# Nanobody variants against a nuclear transport factor 2 family protein

The target is a bacterial nuclear transport factor 2 family protein: MGAEENKRIAIETWSAMGKGQLDAAMANMSDNVSWLVPGTIPGVSGVKRGKEEIRKFMSGIGQVFPEGLQSEVRKSYVDGDTVILELVNRGKVANGKFYENDYCFVFEFEAGKIRRIREYVDTQKAKEILFS

The starting nanobody, numbered sequentially rather than by an antibody scheme: EVQVVESGGGLVQPGGSLRLSCAASGFTLDPDRISVGWYRQAPGNQHERVAIIINFDITYYPDSVKGRFTISRDNAKNTGYLQMNSLKSEDTAVYYCAAKDGGNLRDVYWGQGTQVTVSS

The two are predicted to dock like this:
């Protein structure tokens, strides 16, 4: 699987997740996928292992953003089987407030499937909007 | 047959209380996936969301009802609830329950509504 194909898959996967189309997004993930969100935000931070934990996590995010998240990719980088996306996520929170935050996602691929996701974000802003 | 059905509406005096129920059938109100919201519409007005409960039992209310209305759910009964206290005449409306799938944001299940009338 080529580097440009991996980049396309990463961008398409993230777009599907923002639209709340989790089955489509998870079809691009390996069965042993992991997703790390560093930090200490309850219910958000930590490692999610396997598709069932990731589905639960993203279904919870879909409850926080009931109209979905709109993603704007600012930059992308590819090095071997690694894709890095710098993007902005925007969305209306269930509490009526608007959320906008800058993200850096690292996707590691194995055999054309996403094997590892690392999500770096302003966690102070994310925590404040979720618990305000 | 996938649906939610409201009940518990009625006529009540100002200052009174009512408890609305939102019973789901054909699917499970899984708190890890499904949010429950309560909306109301008075004649001539647009829908107003008056409560929502999401995962981890996090709840949100607009200022117009905050402190008077409490949303909850009972997973064993597959039912959401809206406890309405200190009712005012301006709370008179048809109340609707909505269940929304956080894993498929296009899926929203609306009830047919239940009338709440607050009058002396």
């Amino acid at each position: 699987m080529g580097a440009e194909e991996n980049k396309r898959i990463a961008i398409e996967t993230w777009s599907a997740m923002g639209k709340g189309q989790l089955d489509a997004a998870m079809a691009n993930m390996s069965d042993n996928v992991s997703w790390l969100v560093p930090g200490t935000i309850p219910g958000v931070s930590g490692v999610k292992r396997g598709k069932e934990e990731i589905r639960k996590f993203m279904s919870g995010i879909g409850q926080v953003f009931p109209e979905g998240l709109q993603s704007e990719v600012r930059k992308s980088y590819v090095d071997g089987d690694t894709v890095i996306l710098e993007l902005v996520n925007r969305g209306k929170v269930a509490n009526g407030k608007f959320y906008e935050n800058d993200y850096c996602f690292v996707f590691e691929f194995e055999a054309g499937k996403i094997r590892r996701i690392r999500e770096y974000v302003d966690t102070q802003k994310a925590k404040e909007i979720l618990f305000s | 047959e996938v649906q939610v059905v409201e009940s518990g509406g009625g006529l009540v005096q100002p200052g009174g209380s009512l408890r609305l129920s939102c019973a789901a059938s054909g699917f499970t109100l899984d708190p890890d996936r499904i949010s429950v919201g309560w909306y109301r519409q008075a004649p001539g007005n647009q829908h107003e969301r008056v409560a929502i409960i999401i995962n981890f039992d996090i709840t949100y209310y607009p200022d117009s009802v905050k402190g008077r209305f409490t949303i909850s759910r009972d997973n064993a009964k597959n039912t959401g609830y809206l406890q309405m206290n200190s009712l005012k005449s301006e709370d008179t409306a048809v109340y609707y329950c909505a269940a929304k799938d956080g894993g498929n944001l296009r899926d929203v299940y609306w009830g047919q509504g239940t009338q709440v009338t607050v009058s002396s």

All structures and outcomes here come from computed predictions, not from measurements.

## Variant 1

Is the binder with p.Arg33His, p.Ile54Leu and p.Asn55Tyr predicted to bind better than, worse than or the same as its parent, the best design so far?

About the same, so the starting design remains the parent. His33 in CDR1 still rests on target Ser59, and Leu54 in CDR2 on target Gln63 and Val64. The larger Tyr55 adds contacts with target Gly43, Gly60 and Val64, including a hydrogen bond to the Gly43 backbone, yet the set brings no net benefit.

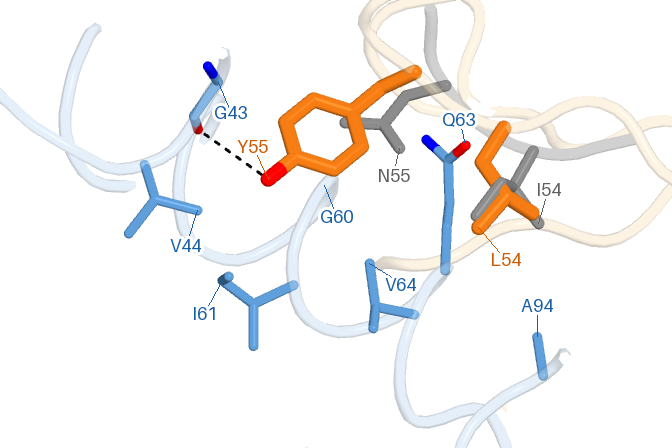
Replacements p.Asn55Tyr and p.Ile54Leu near target Gly43, Gln63 and Val64, with old side chains gray, new ones orange and target residues blue. Only one of the repeated predictions is pictured each time, with dashes for its possible hydrogen bonds; the text counts only contacts that most of the models share.

## Variant 2

Is the variant with p.Asn55Ile and p.Leu105Phe predicted to bind more strongly than the parent?

No, more weakly. Phe105 in CDR3 keeps leucine's contacts with target Gly20, Gly62 and Pro66 and adds Lys19, Glu67 and Gly68. Binder Ile55 keeps its backbone hydrogen bond to target Gln63 but leans on Gly60 instead. Losing the polar amide may outweigh the ring's wider reach, although either replacement could be responsible.

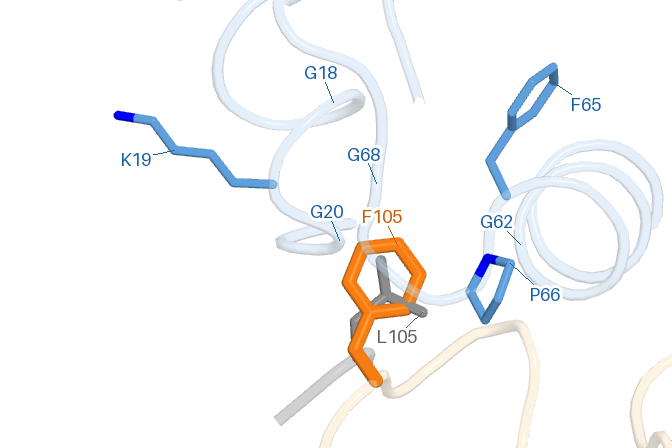
Replacement p.Leu105Phe among target Lys19, Gly20, Gly62 and Pro66.

## Variant 3

What is the expected binding outcome of p.Ser35Asn with p.Asn55His?

Probably diminished binding. Asn35 in CDR1 stays against target Gln63 and adds a hydrogen bond to its backbone. Binder His55, like isoleucine before it, shifts its packing from target Gln63 to Gly60, which suggests that side-chain contact with Gln63 matters here.

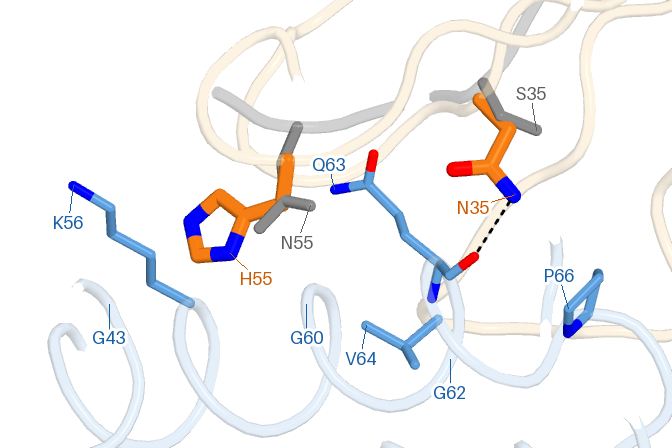
Replacements p.Asn55His and p.Ser35Asn near target Gly60 and Gln63.

## Variant 4

Does the variant with p.Arg33Glu, p.Val36Met and p.Asn104Glu retain, exceed or fall short of the parent's predicted binding?

It falls far short, and no reliable complex emerges. In the parent, Arg33 lies against target Ser59, Asn104 grazes target Gly20, and Val36 makes no lasting contact. The added negative charge may be unfavorable, or methionine may disturb the nanobody's own packing.

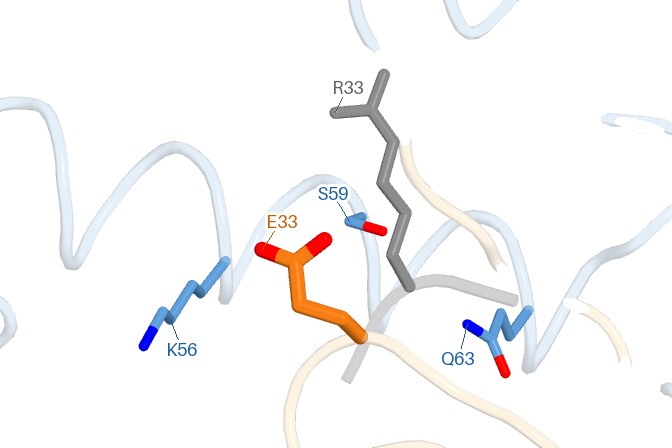
Replacement p.Arg33Glu beside target Lys56, Ser59 and Gln63.

## Variant 5

Is the combination of p.Phe56His, p.Asn104Asp and p.Arg106Lys a gain, a loss or neutral for predicted binding?

A gain, and it becomes the parent. The replaced residues do not explain why: His56 in CDR2 gives up contact with target Gly43, while in CDR3 Lys106 loses a faint touch on target Gln21 and Asp104 still skims target Gly20. The benefit may be indirect, since binder Asn55 gains hydrogen bonds to target Gln63 and the Gly60 backbone, and the backbone of binder Arg33 also bonds to Gln63.

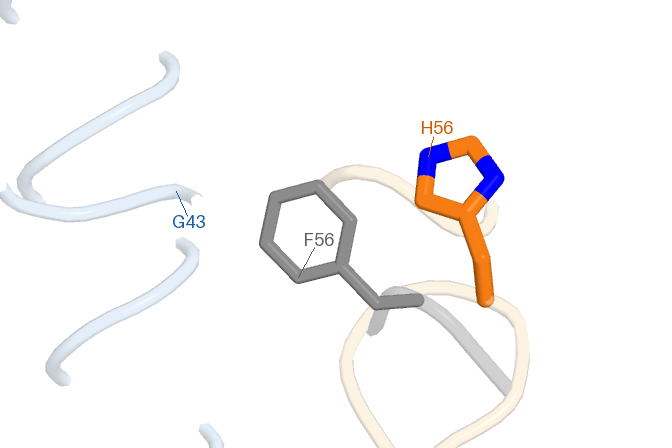
Replacement p.Phe56His with target Gly43.

## Variant 6

Suppose p.Asp32Ile and p.Gly103Ala are introduced into the binder. What happens to its predicted binding?

It probably weakens sharply, with no dependable binding arrangement. The parent's Asp32 in CDR1 forms a salt bridge with target Lys56, which isoleucine cannot supply. Gly103 in CDR3 bonds backbone to backbone with target Leu22, a close approach that even a methyl group might hinder.

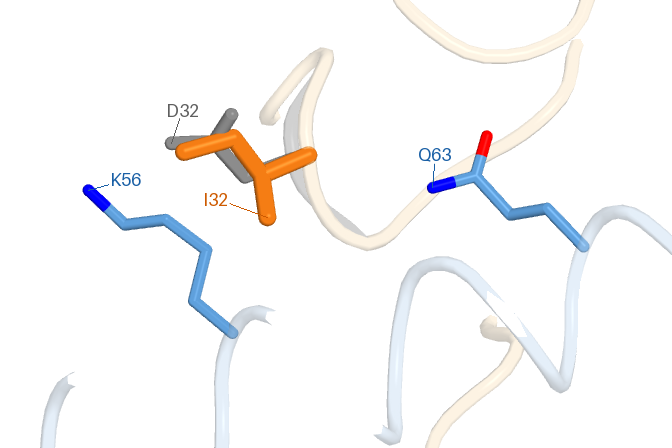
Replacement p.Asp32Ile, overlaid on the parent's pose, near target Lys56 and Gln63.

## Variant 7

Is predicted binding better, worse or the same with p.Tyr60Ile, p.Gly103Thr and p.Leu105Asn?

Far worse, and the binder's placement becomes uncertain. Tyr60 in the parent's CDR2 lies on target Ala94 and Asn95 and hydrogen-bonds to the Leu130 backbone; isoleucine lacks both its ring and its hydroxyl. Binder Thr103 may crowd the CDR3 loop, and polar Asn105 may suit target Pro66 less well than leucine does.

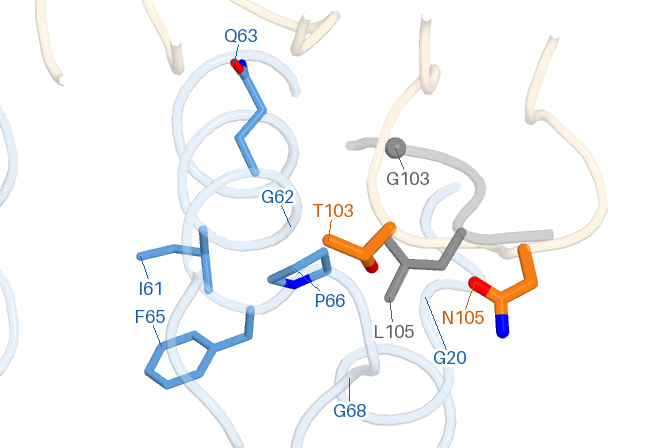
Replacements p.Leu105Asn and p.Gly103Thr, overlaid on the parent's pose, near target Gly20, Gly62 and Pro66.

## Variant 8

Is the p.Gly102Leu variant expected to be a stronger binder than the parent?

No, a much weaker one, without a convincing fit. Gly102 in CDR3 only brushes Met58, Ser59, Gly62 and Gln63 on a target helix. Such light contact need not mean spare room: leucine probably collides with the helix or prevents a backbone shape that glycine allows.

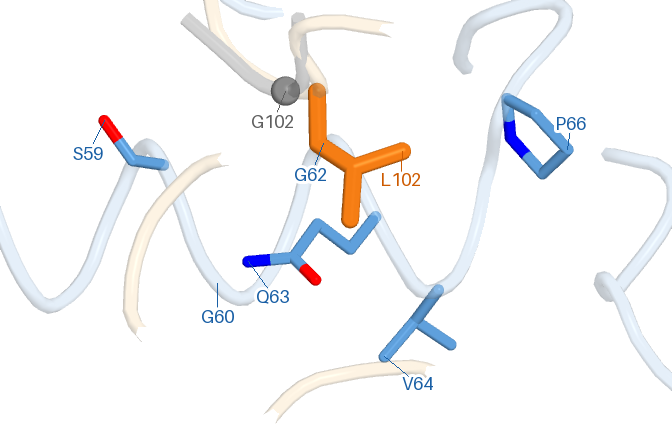
Replacement p.Gly102Leu, overlaid on the parent's pose, beside target Ser59, Gly62 and Gln63.

## Variant 9

What binding outcome is expected from p.Lys100Gln?

Probably improved binding, and the replacement is carried forward. Lys100 in CDR3 reaches target Pro66 in the starting design but has no stable contact in the parent. Gln100 sits against that proline and hydrogen-bonds to its backbone, so the shorter, neutral amide seems to fit this loop better. The gain comes although binder Pro31 loses its backbone bond to target Gln63.

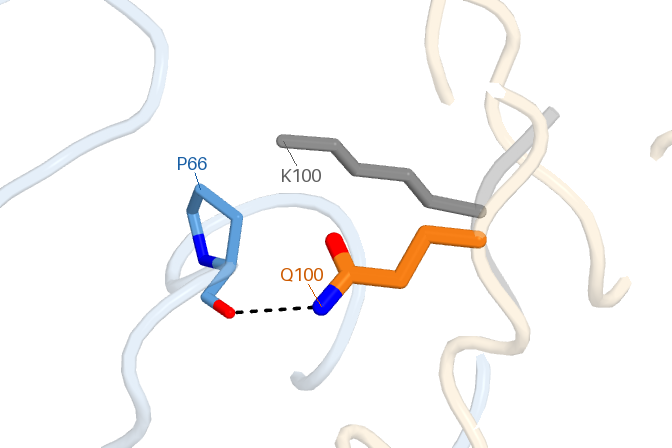
Replacement p.Lys100Gln beside target Pro66.

## Variant 10

With p.Asp32Tyr, p.Ser35Leu and p.Asp104His, does the binder retain, exceed or fall short of the parent's modelled binding?

It falls far short and cannot be placed reliably. As in variant 6, the salt bridge from binder Asp32 to target Lys56 is removed, a plausible shared cause. Binder Ser35 and Asp104 only graze target Gln63 and Gly20, respectively, but bulkier residues there may also contribute.

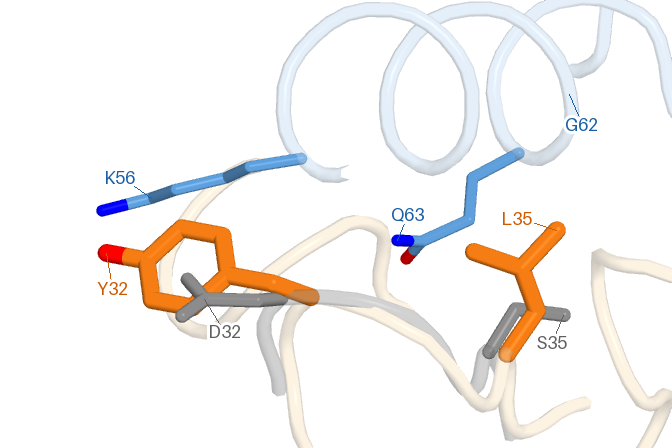
Replacements p.Asp32Tyr and p.Ser35Leu, overlaid on the parent's pose, near target Lys56 and Gln63.

## Variant 11

Does p.His56Arg count as a gain, a loss or neutral for predicted binding?

Roughly neutral, so the parent stays. Neither histidine nor arginine at this CDR2 position holds a contact with the target, which probably explains why the added length and charge matter little.

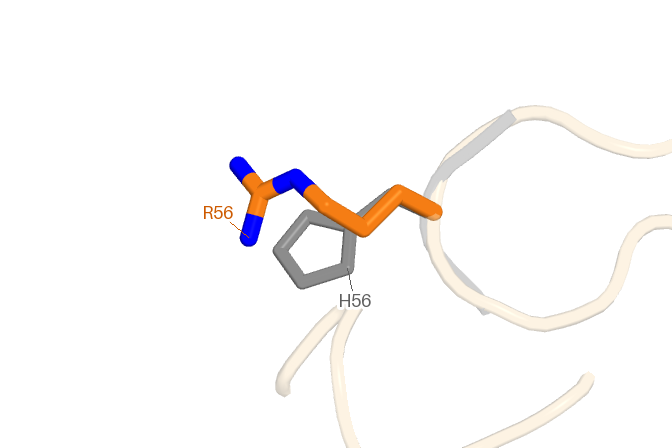
Replacement p.His56Arg, with no target residue close enough to draw.

## Variant 12

Suppose the binder receives p.Arg33Lys, p.Gln100Arg and p.Leu105Phe. How does its expected binding respond?

It probably weakens greatly, leaving no trustworthy complex. The parent's Gln100 and Leu105 both lie on target Pro66, and Leu105 also bonds backbone to backbone with target Gly20. Enlarging both may overfill this patch. Binder Lys33 keeps arginine's charge but may fit differently against target Ser59.

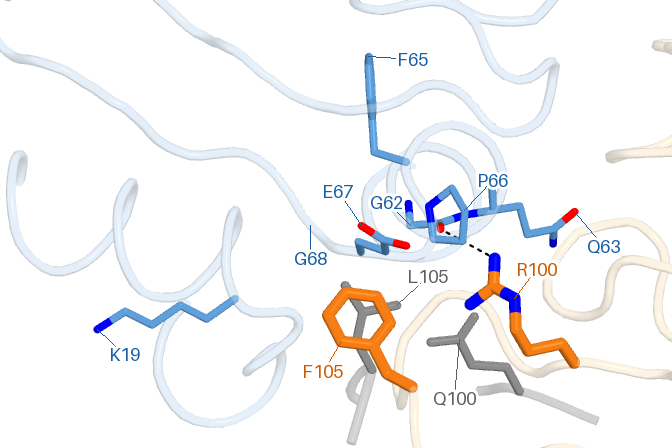
Replacements p.Leu105Phe and p.Gln100Arg near target Gly62, Pro66 and Glu67.

## Variant 13

Is the variant with p.Arg33Glu and p.Asn55Ile better, worse or the same in predicted binding?

Far worse, with no well-defined bound position. The parent's Arg33 lies near the like-charged target Arg55, so glutamate might seem attractive, yet both variants containing it fare badly. Binder Ile55 also cannot form asparagine's side-chain hydrogen bonds to target Gly60 and Gln63, so the blame cannot be assigned to one replacement.

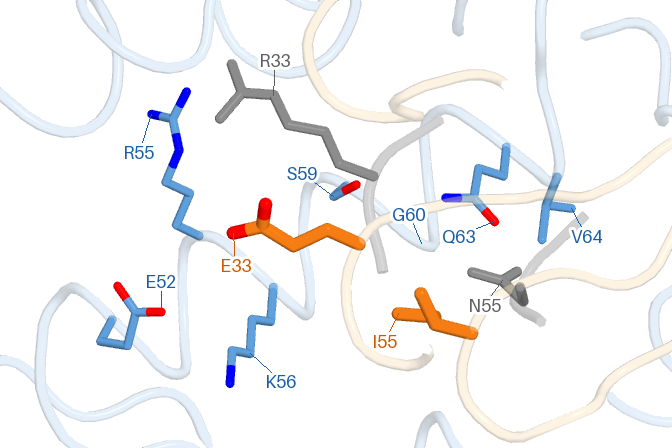
Replacements p.Asn55Ile and p.Arg33Glu near target Arg55, Ser59, Gly60 and Gln63.

## Variant 14

Do p.His56Arg and p.Asp104Asn make a stronger predicted binder than the parent?

Yes, stronger, and both are carried forward. Binder Arg56 still has no lasting target contact, and Asn104 skims target Gly20 just as aspartate does, so contacts do not explain the gain. Since p.His56Arg alone is neutral, removing the negative charge at binder position 104 may help, by itself or together with the arginine.

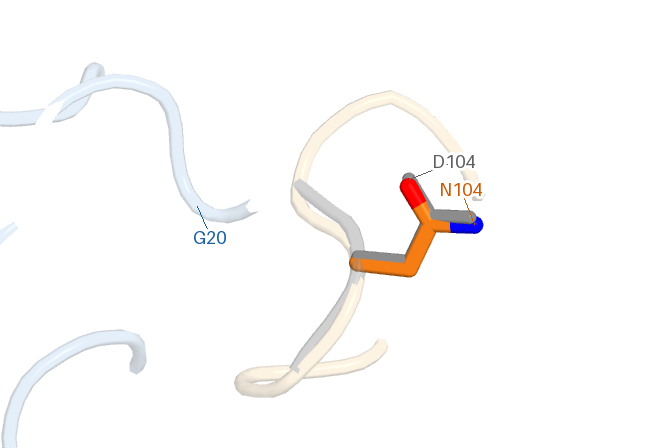
Replacement p.Asp104Asn beside target Gly20.

## Variant 15

What is the expected binding outcome of p.Ser35Glu, p.Tyr60Met and p.Asn104Leu?

Probably greatly diminished binding, with the complex left unresolved. Flexible methionine may not reproduce the way binder Tyr60 lies against target Ala94 and Asn95. The other replacements put a charge near target Gln63 and a hydrophobic group near target Gly20, and either could add to the loss.

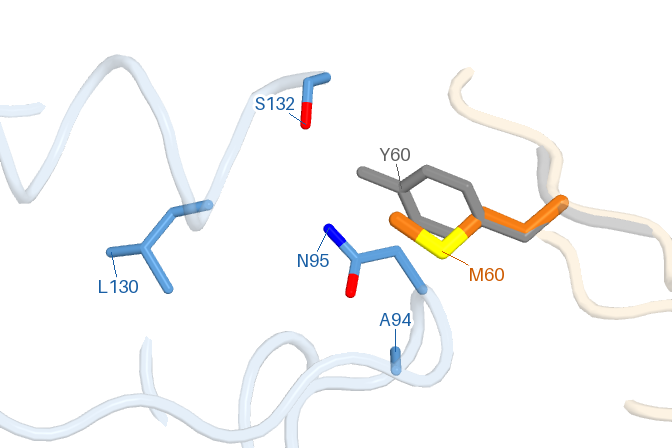
Replacement p.Tyr60Met, overlaid on the parent's pose, near target Ala94, Asn95 and Leu130.

## Variant 16

Does the variant with p.Arg33Lys, p.Ile52Pro and p.Tyr60Glu retain, exceed or fall short of the parent's computed binding?

It falls far short, with no credible docking. Glutamate puts a charge in place of the binder ring that covers target Ala94 and Asn95. Binder Ile52 only brushes Ala94, but proline could distort the start of CDR2, and binder Lys33 may alter the contact with target Ser59.

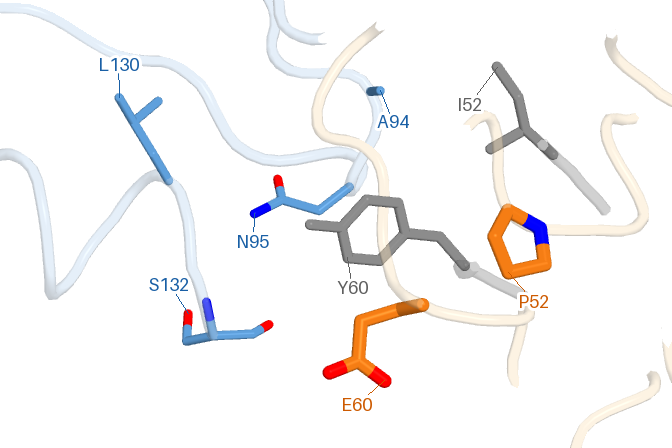
Replacements p.Tyr60Glu and p.Ile52Pro, overlaid on the parent's pose, near target Ala94 and Asn95.

## What the predictions favor

Variant 14 ranks highest and is predicted to bind far better than the starting design, with a confidently modelled interface. Its net replacements are p.Phe56Arg, p.Lys100Gln and p.Arg106Lys.

Its sequence: EVQVVESGGGLVQPGGSLRLSCAASGFTLDPDRISVGWYRQAPGNQHERVAIIINRDITYYPDSVKGRFTISRDNAKNTGYLQMNSLKSEDTAVYYCAAQDGGNLKDVYWGQGTQVTVSS

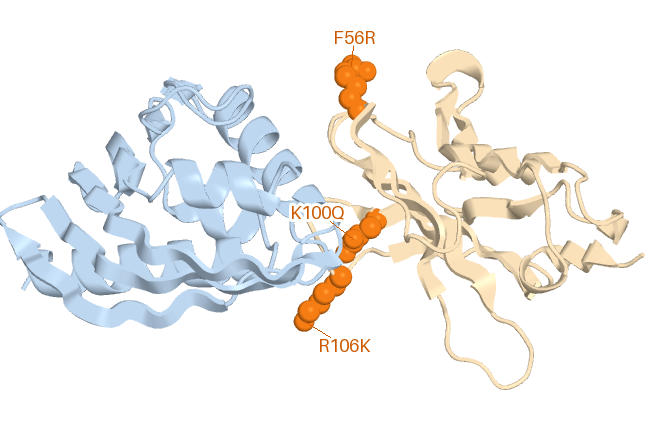
The whole final complex, with the target pale blue, the binder pale orange and side chains that differ from the start as orange spheres.

The predictions favor polar partners along the target helix bearing Gln63. Binder Asp32 pairs its acid with target Lys56, while the backbones of binder Asp32, Arg33 and Asn55, plus the Asn55 amide, hydrogen-bond to Gln63. Target Pro66 suits a neutral amide at binder position 100 and leucine at 105. Around target Ala94, the binder supplies hydrophobic Ile54, aromatic Tyr60 and a hydrogen bond from framework Arg49. Binder position 56 needs no direct contact, and with arginine there, 104 favors asparagine over aspartate.

The clearest thing to avoid is bulk at binder Gly102. Variants that replace binder Asp32, Ser35, Tyr60, Gly103 or Leu105, or put glutamate or lysine at 33, also rank lower, though these replacements always come with others. Overall, the predictions favor a close-fitting, glycine-rich CDR3 and well-placed hydrogen bonds over larger side chains that merely touch more of the target.